Single substitutions in a nanobody directed at the carrier domain of C162.02c from Schizosaccharomyces pombe

The starting design was a nanobody of 121 residues, posed against the carrier domain of the uncharacterized fission yeast protein C162.02c. Computation alone supplied the structures and the binding outcomes described here; nothing was measured at the bench. Both chains are numbered sequentially from their first residue as shown.

Target sequence: VLLNPVAIEISKIASKILQNPSLEGKDAPLYSCGLDSIHSVRFFHAIQSHFHLEGPIRYNMNSNCTPNSIASIIQKKS

Starting design: QVQLVETGGGSVQAGDSLTLSCAASERLLGIDYLGWYRQVPGKEREPVAALDLRDGTTNYADSVEGRFTISRDNAKNTMYLRMSSLKPEDTAVYYCAAIELLPGARQPYYWGQGTQVTVSS

Computed backbone of the complex, before any changes:
């Protein structure tokens, strides 16, 4: 269960993109929940827009893609 | 800057209930989430519950799911943590937090001073 607000926001975006309300607040492995190559383009673009990120999210596609892992990547300032 | 004050802490026995309050000094304008955190001496502060102020959704740590409830007064200046079926491992200082979501995925926190909860077996 997600408690980091940025990760919660990401799970809500995933819920909308994948049309799956059960994803809200969950640290689910998104590629196991329907995130395919087409949806992932829309998903990462939505995240970039939502948080006003200055660049594309560099995330390797793998089965461990979760809201927490994405939040960790985008909240690192190097 | 918003100031938060926790009240309602105390000493209770295992199985008892206790409700914590978190009062804000002013309206929570610009605040996106409210949360409860707790800290045991020698350990890092850990999240307990989160409330999204925009849509009212709530999330709980697995260790408290089904026992604790976060809620807010309709006036928007006070939030609560209702704790039931308390266990000795719930013993900690409890902090409320107000959290902003800012561009660039930044999320500054505004903390209260903490209130002690002690649960004896």
């Amino acid at each position: 269960v997600l408690l980091n607000p940025v990760a919660i926001e990401i799970s809500k975006i995933a819920s909308k993109i994948l049309q799956n309300p059960s994803l809200e607040g969950k640290d689910a492995p998104l590629y196991s929940c329907g995130l395919d190559s087409i949806h992932s383009v829309r998903f990462f673009h939505a995240i970039q827009s939502h948080f006003h990120l200055e660049g594309p999210i560099r995330y390797n596609m793998n089965s461990n893609c979760t809201p927490n892992s994405i939040a960790s990547i985008i909240q690192k300032k190097s | 800057q918003v100031q938060l004050v926790e009240t309602g802490g105390g000493s209770v026995q295992a199985g008892d209930s206790l409700t914590l309050s978190c009062a804000a000094s002013e309206r929570l304008l610009g605040i996106d989430y409210l949360g409860w955190y707790r800290q045991v001496p020698g350990k890092e502060r850990e999240p307990v519950a989160a409330l999204d102020l925009r849509d009212g959704t709530t999330n709980y740590a697995d260790s408290v799911e089904g026992r604790f409830t976060i809620s807010r007064d309709n006036a928007k200046n006070t939030m609560y943590l209702r704790m039931s079926s308390l266990k000795p491992e719930d013993t900690a200082v409890y902090y409320c937090a107000a959290i902003e979501l800012l561009p660039g995925a930044r999320q500054p926190y505004y903390w209260g001073q903490g209130t002690q909860v002690t649960v004896s077996s």

In the predicted complex, the binder sat on a helical stretch of the target running from P5 to K12, together with the neighboring residues L3 and N4, the segment around F51 and H52, and the late helix containing I74 and Q75. Binder Y33, in CDR1, lay against target P5, I8 and E9 and hydrogen-bonded to E9. In CDR2, binder D52 and D55 formed salt bridges with target K12, R54 formed one with E9, and T57 hydrogen-bonded to K12. The CDR3 loop covered the more nonpolar ground: I99 and L101 met P5, A105 nestled among V6, F51 and I74, and G104 paired backbone to backbone with F51. Framework residue P47 touched L3. Each trial below was compared with the working design, meaning the best design found up to that point.

1. The first substitution was Q107A, in CDR3. Binder Q107 hydrogen-bonded to target N4 and to the backbone of V6, and its side chain also rested on V6. The model said that Q107A plainly weakened the interface with the target, so the starting design remained the working design. A107 kept only marginal contact with V6 and Q75, while L101 lost its contact with P5 and A105 its backbone hydrogen bond to Q75. Alanine was probably too small to cover V6.

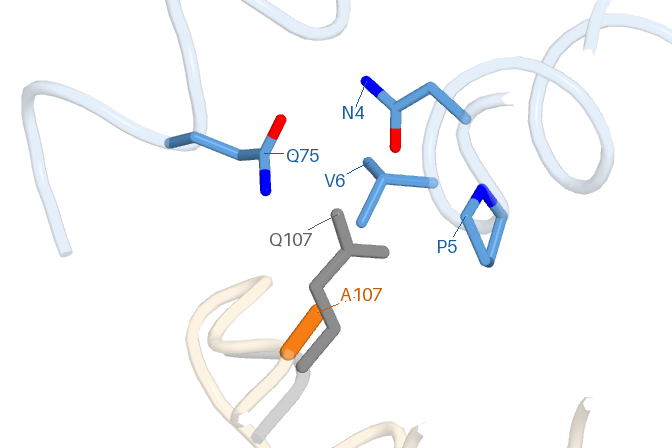
Close-up of Q107A with target residues N4, P5, V6 and Q75; the old side chain is gray, the new one orange and the target's residues blue. Here and below, any dashes link polar atoms that lie close in one sampled model; only those that persist from model to model count as bonds in the text.

2. The second trial made D52Y, in CDR2. Binder D52 formed a salt bridge with target K12 but also lay near E9, which carries the same negative charge. The binder with D52Y was predicted to be a far weaker hit than the working design, and the substitution was dropped. The model gave no reliable placement for the variant, so its contacts could not be read. A likely cause is bulk, since a large aromatic ring replaced a small acid.

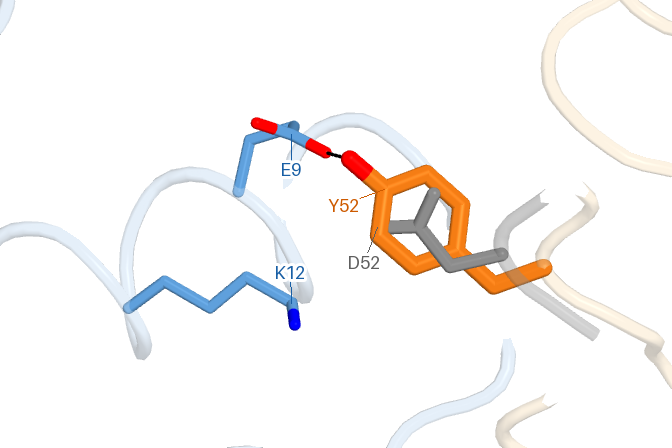
Close-up of D52Y with target residues E9 and K12.

3. Y33H changed the CDR1 tyrosine that lay on target P5, I8 and E9 and hydrogen-bonded to E9. Our model suggested that Y33H severely hindered recognition of the target, and Y33 was retained. The predicted complex lost its definition, leaving no trustworthy new contacts. Histidine has a smaller, more polar ring without tyrosine's hydroxyl, and it probably could not replace both the nonpolar contact and the hydrogen bond.

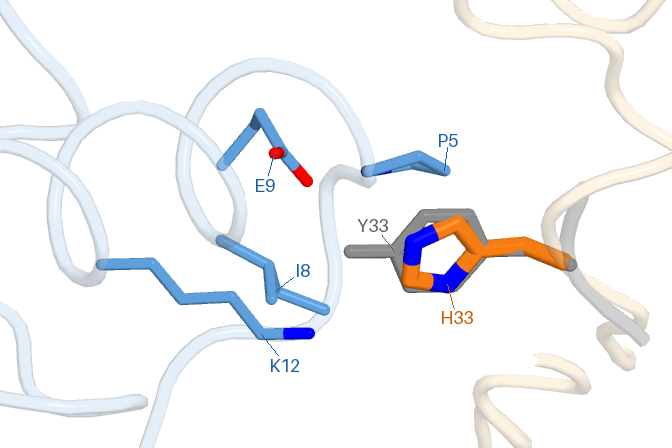
Close-up of Y33H with target residues P5, I8, E9 and K12.

4. L101T altered a CDR3 leucine that packed against target P5 and E9. The L101T variant of the binder was predicted to lose a great deal of affinity, and the working design stood unchanged. No dependable pose emerged. Threonine is smaller than leucine and carries a polar hydroxyl, so it probably filled this partly nonpolar site poorly.

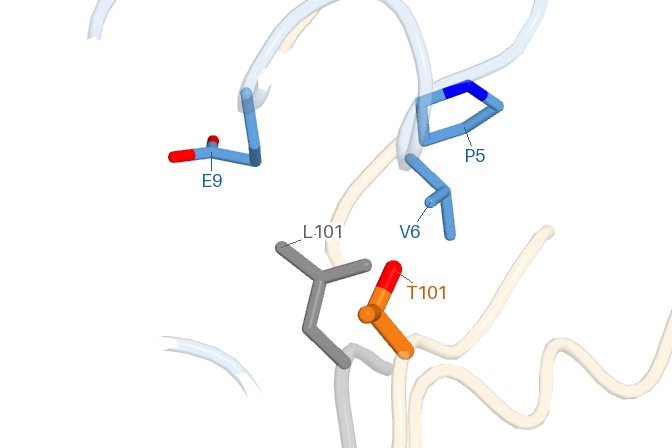
Close-up of L101T with target residues P5, V6 and E9.

5. N59P was made at the end of CDR2, where binder N59 came only marginally close to target V1, L2, L3, I8 and G25. The model said that N59P left the interface about as strong as before; with no predicted gain, N59 was kept. P59 did make firmer contact with L3, I8 and G25. This extra nonpolar contact apparently brought little net benefit, and the contacts alone do not show what offset it.

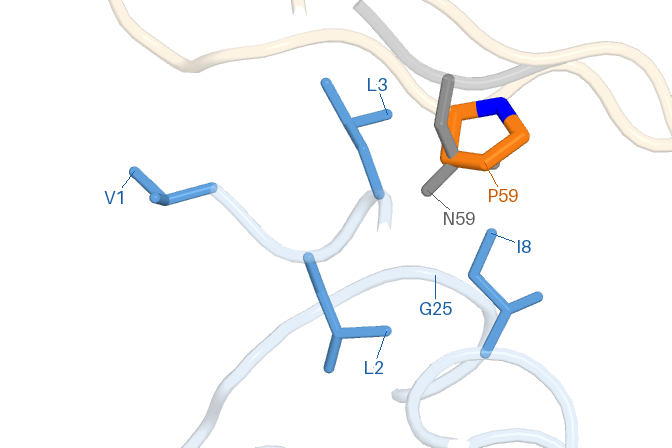
Close-up of N59P with target residues V1, L2, L3, I8 and G25.

6. Y33F returned to CDR1 and removed only the hydroxyl from the tyrosine that touched target P5, I8 and E9 and hydrogen-bonded to E9. The binder with Y33F was a far weaker predicted hit than the working design, which therefore kept Y33. The variant's pose was too uncertain to interpret contact by contact. Because phenylalanine keeps the aromatic ring, the missing hydrogen bond to E9 is the likeliest reason.

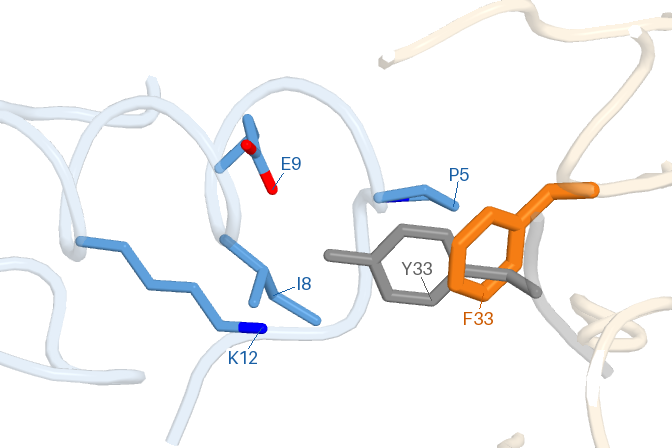
Close-up of Y33F with target residues P5, I8, E9 and K12.

7. G104R placed a long, charged side chain in CDR3 at a glycine whose backbone hydrogen-bonded with the backbone of target F51. Our model suggested that G104R greatly hindered recognition of the target, and G104 stayed in place. The variant was not confidently docked. Arginine's bulk probably interfered with the close backbone approach that glycine allowed.

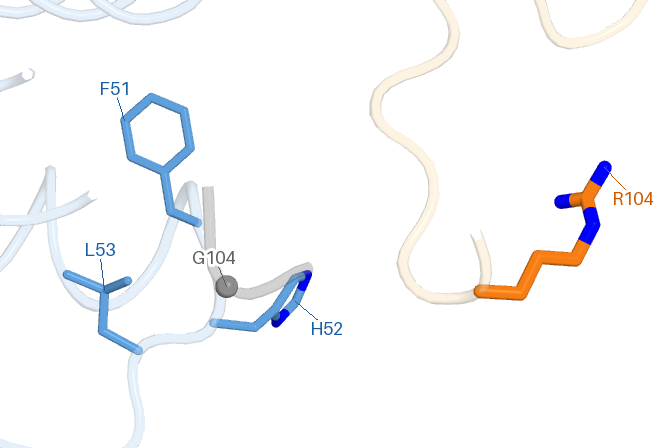
Close-up of G104R, laid onto the earlier design's pose, with target residues F51, H52 and L53.

8. L101Y exchanged the CDR3 leucine on target P5 and E9 for a larger aromatic residue with a hydroxyl. The L101Y variant of the binder was predicted to suffer a large loss of affinity and was set aside. Its position on the target could not be assigned with confidence. The site probably had too little room for tyrosine's ring.

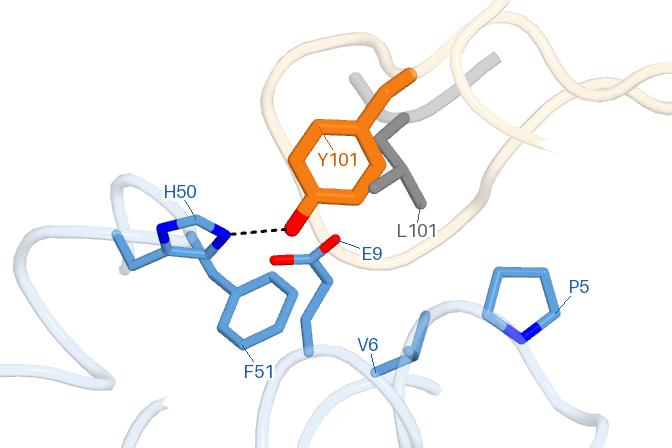
Close-up of L101Y with target residues P5, V6, E9, H50 and F51.

9. L101F tested an aromatic side chain without a hydroxyl at the same leucine, which still rested on target P5 and E9. The model said that L101F weakened the interface with the target by a wide margin, so L101 was retained. Again the modelled complex was too uncertain to yield contacts. Phenylalanine is fully nonpolar, so polarity cannot account for this result; the ring's size and shape are the more likely problem.

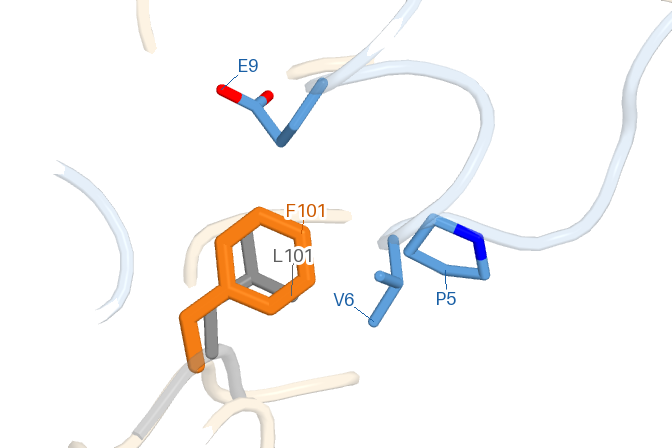
Close-up of L101F with target residues P5, V6 and E9.

10. P108L was made near the end of CDR3, at a proline with no steady contact to the target. The binder with P108L was predicted to be a stronger hit than the working design, and the substitution was carried forward. L108 made no steady target contact either. Nearby, the side chain of Q107 gained a hydrogen bond to target Q75 but lost the one to the backbone of V6, and L101 lost its contact with P5. These mixed changes do not explain the gain; an indirect effect on the loop's shape is possible.

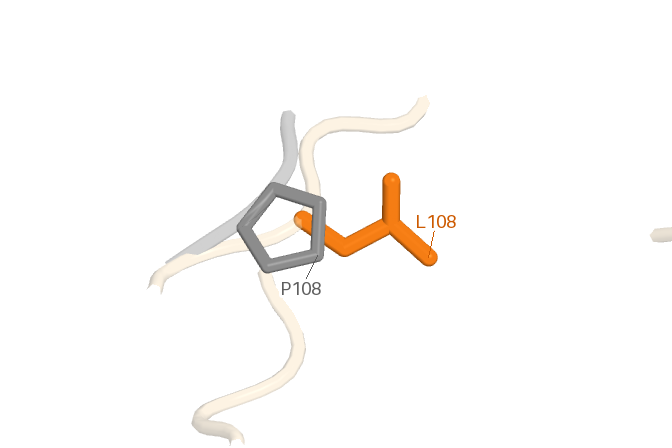
Close-up of P108L, with no target residue close enough to be drawn.

11. Q107L was made on the design carrying L108. There, binder Q107 hydrogen-bonded to target N4 and Q75 and packed against V6. Our model suggested that Q107L enhanced recognition of the target, and L107 joined L108 in the working design. L107 lay on P5 and V6, and L101 gained contact with F51, although A105 lost its backbone hydrogen bond to Q75. A nonpolar side chain probably suited P5 and V6 well enough to outweigh the lost polar contacts.

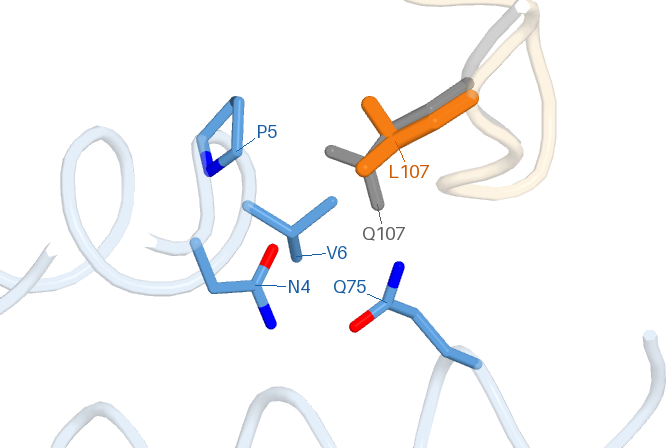
Close-up of Q107L with target residues N4, P5, V6 and Q75.

12. L107F replaced the new leucine, which rested on target P5 and V6, with a larger aromatic residue. The L107F variant of the binder was predicted to lose much of its affinity, and L107 was kept. The model reached no firm pose. Phenylalanine is also nonpolar, so the likelier difficulty was fitting its bulkier ring into the space that leucine occupied.

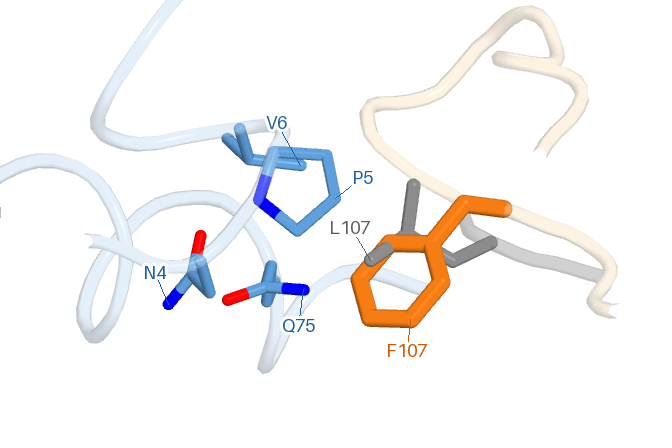
Close-up of L107F with target residues N4, P5, V6 and Q75.

13. I99R changed a CDR3 isoleucine that packed against target P5. The model said that I99R severely weakened the interface with the target, leaving the working design as it was. No credible arrangement of the variant was obtained. A long, positively charged side chain was probably a poor substitute for a compact nonpolar one beside proline.

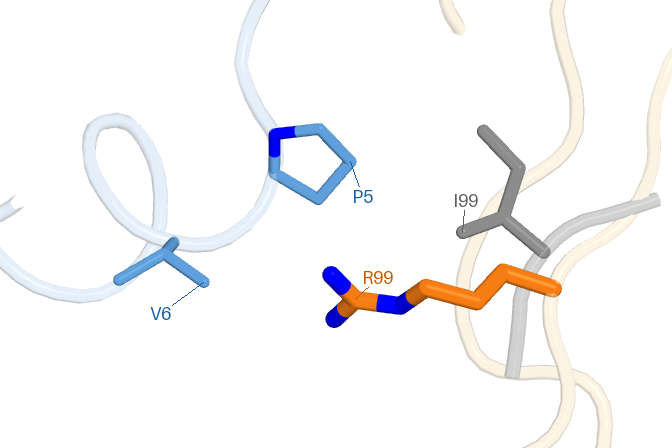
Close-up of I99R, laid onto the earlier design's pose, with target residues P5 and V6.

14. D52P revisited the CDR2 aspartate that formed a salt bridge with target K12 while lying near the like-charged E9. The binder with D52P was predicted to be a comparable hit to the working design, and D52 was retained. P52 had only slight contact with K12. T57 lost its hydrogen bond to K12 and L101 its contact with E9, whereas A50 gained contact with L3 and the side chain of N59 hydrogen-bonded to the backbone of L2. Relief of the repulsion from E9, along with these new contacts, may have balanced the losses.

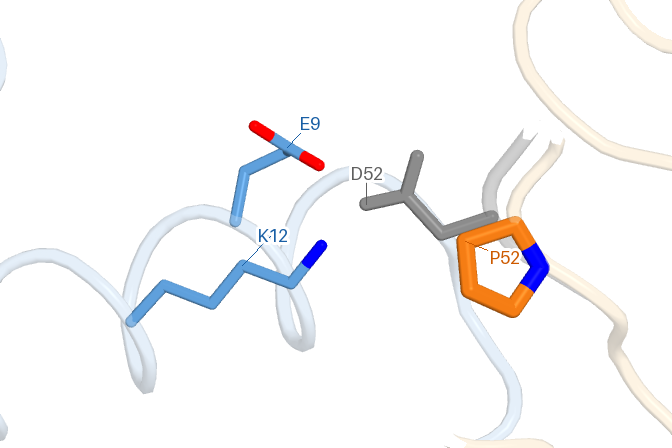
Close-up of D52P with target residues E9 and K12.

15. Y33A cut back the CDR1 tyrosine, which still touched target P5, I8 and E9 and hydrogen-bonded to E9. Our model suggested that Y33A drastically hindered recognition of the target, and Y33 remained. The binding pose became unreliable. Alanine offers neither a ring nor a hydroxyl, so it probably left much of this contact area empty.

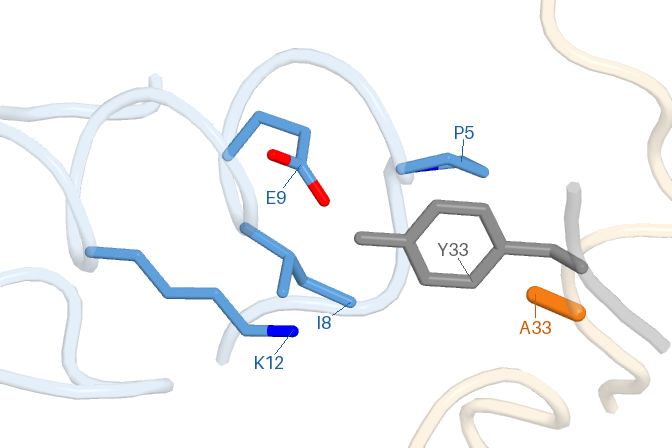
Close-up of Y33A with target residues P5, I8, E9 and K12.

16. A105S added a hydroxyl to a small CDR3 residue surrounded by target V6, F51 and I74. The A105S variant of the binder was predicted to lose affinity, a plain rather than a large drop, and A105 was kept. S105 held all three contacts and its side chain gained hydrogen bonds to S78 and to the backbone of I74, while R106 came to rest on S78. The added bonds evidently did not pay in the prediction, perhaps because a polar group was being buried among nonpolar side chains.

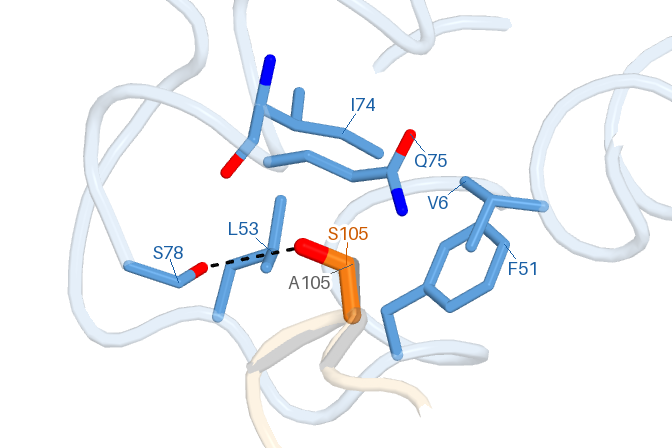
Close-up of A105S with target residues V6, F51, L53, I74, Q75 and S78.

17. R106G was made at a CDR3 arginine with no steady contact to the target. The model said that R106G weakened the interface with the target, again plainly rather than severely, and R106 was retained. G106 made no steady contact either, but L101 lost its contact with target F51. Glycine is more flexible than arginine, so a loosened loop is a possible, indirect explanation.

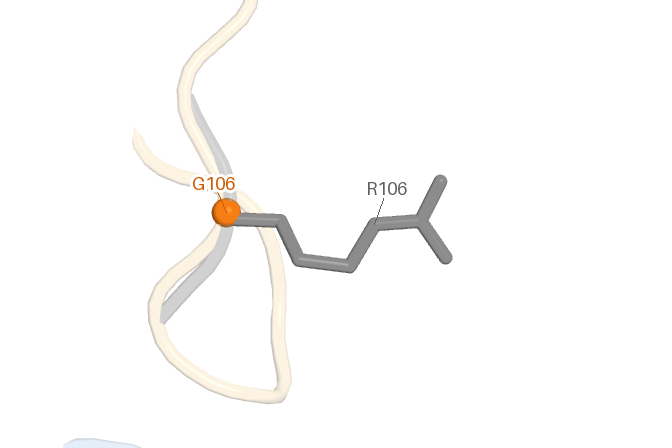
Close-up of R106G, with no target residue close enough to be drawn.

18. Y33I placed a branched nonpolar side chain at the CDR1 tyrosine that lay on target P5, I8 and E9 and hydrogen-bonded to E9. The binder with Y33I was predicted to be a far weaker hit than the working design, and the tyrosine was kept. I33 still met P5 but not I8 or E9. N59 gained contact with I8, and the backbone of G104 hydrogen-bonded to S78, yet neither made up the deficit. Isoleucine probably lacked the reach and the polar group needed at E9.

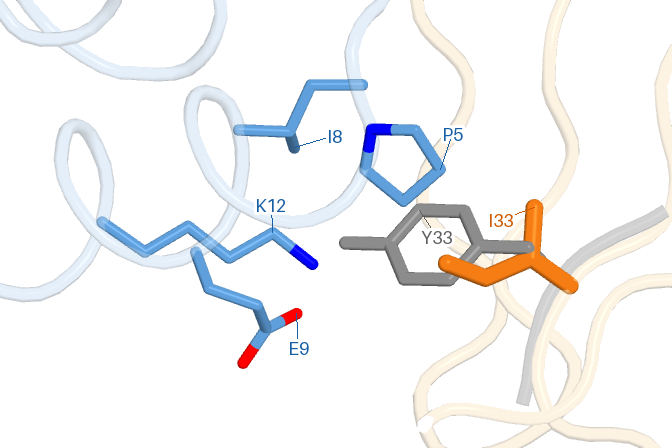
Close-up of Y33I with target residues P5, I8, E9 and K12.

19. Y33D put a short, negatively charged side chain at the same tyrosine, with its contacts to target P5, I8 and E9 and its hydrogen bond to E9. Our model suggested that Y33D strongly hindered recognition of the target, and the working design was again unchanged. D33 touched only P5. Besides being smaller, aspartate shares its negative charge with E9, so repulsion probably added to the lost contact.

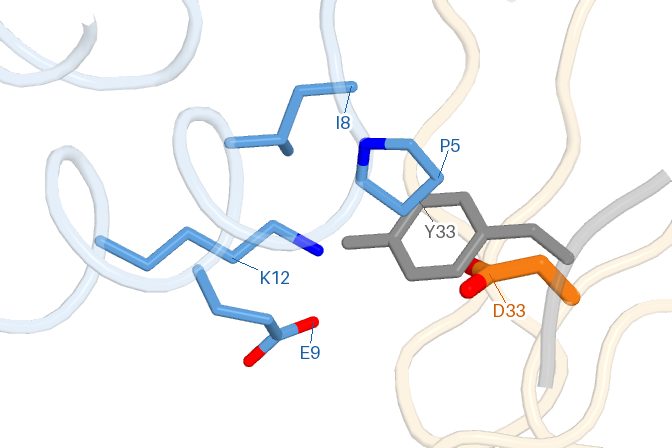
Close-up of Y33D with target residues P5, I8, E9 and K12.

The best design overall was therefore the starting nanobody with P108L and Q107L, predicted to bind far better than the start. It kept the contacts of Y33 and the CDR2 charge network, while L107 covered target P5 and V6 and L101 lay against E9 and F51.

Final design: QVQLVETGGGSVQAGDSLTLSCAASERLLGIDYLGWYRQVPGKEREPVAALDLRDGTTNYADSVEGRFTISRDNAKNTMYLRMSSLKPEDTAVYYCAAIELLPGARLLYYWGQGTQVTVSS

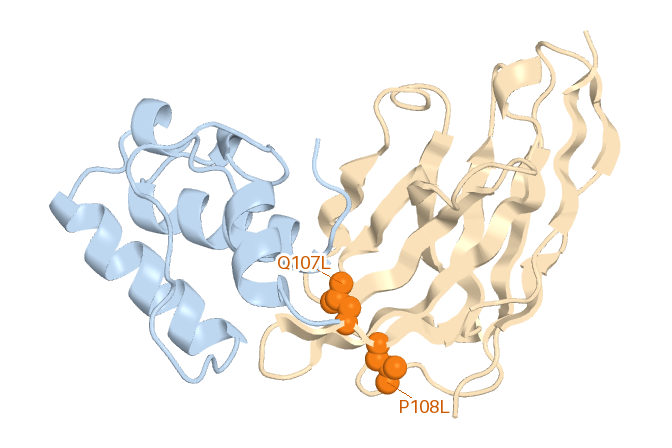
The whole final complex, with the target pale blue, the binder pale orange and the side chains that differ from the start shown as orange spheres.

What this target wants from a binder

The predictions favored a binder that combines a tyrosine near E9 with compact nonpolar side chains over P5, V6 and F51. Position 33 was the most thoroughly tested: histidine, phenylalanine, alanine, isoleucine and aspartate all fell far behind tyrosine, which suggests that both its ring and its hydroxyl matter.

In CDR3, position 101 favored leucine over threonine, tyrosine and phenylalanine, so a mid-sized aliphatic side chain seems best there. Position 107 followed a similar pattern. Leucine outranked glutamine, alanine fell short in the earlier background, and phenylalanine fared far worse than leucine. Filling the space over P5 and V6 thus appears useful, but aromatic bulk does not. Position 105 favored alanine over serine, even though serine gained hydrogen bonds. Arginine was strongly disfavored at positions 99 and 104; as the only replacement tried at either, it argues for keeping the isoleucine and glycine without ruling out other choices.

CDR2 calls for more caution. D52 paired with K12, yet proline was tolerated there and tyrosine was not, so avoiding bulk seems to matter more than keeping that particular charge. R54, D55 and T57 also engaged E9 or K12, but they were never varied, and their importance remains untested. Proline at position 59 was tolerated without clear benefit.

Finally, positions 106 and 108 affected the predictions without steady target contact, so loop residues away from the surface deserve attention too. The reasons there remain uncertain.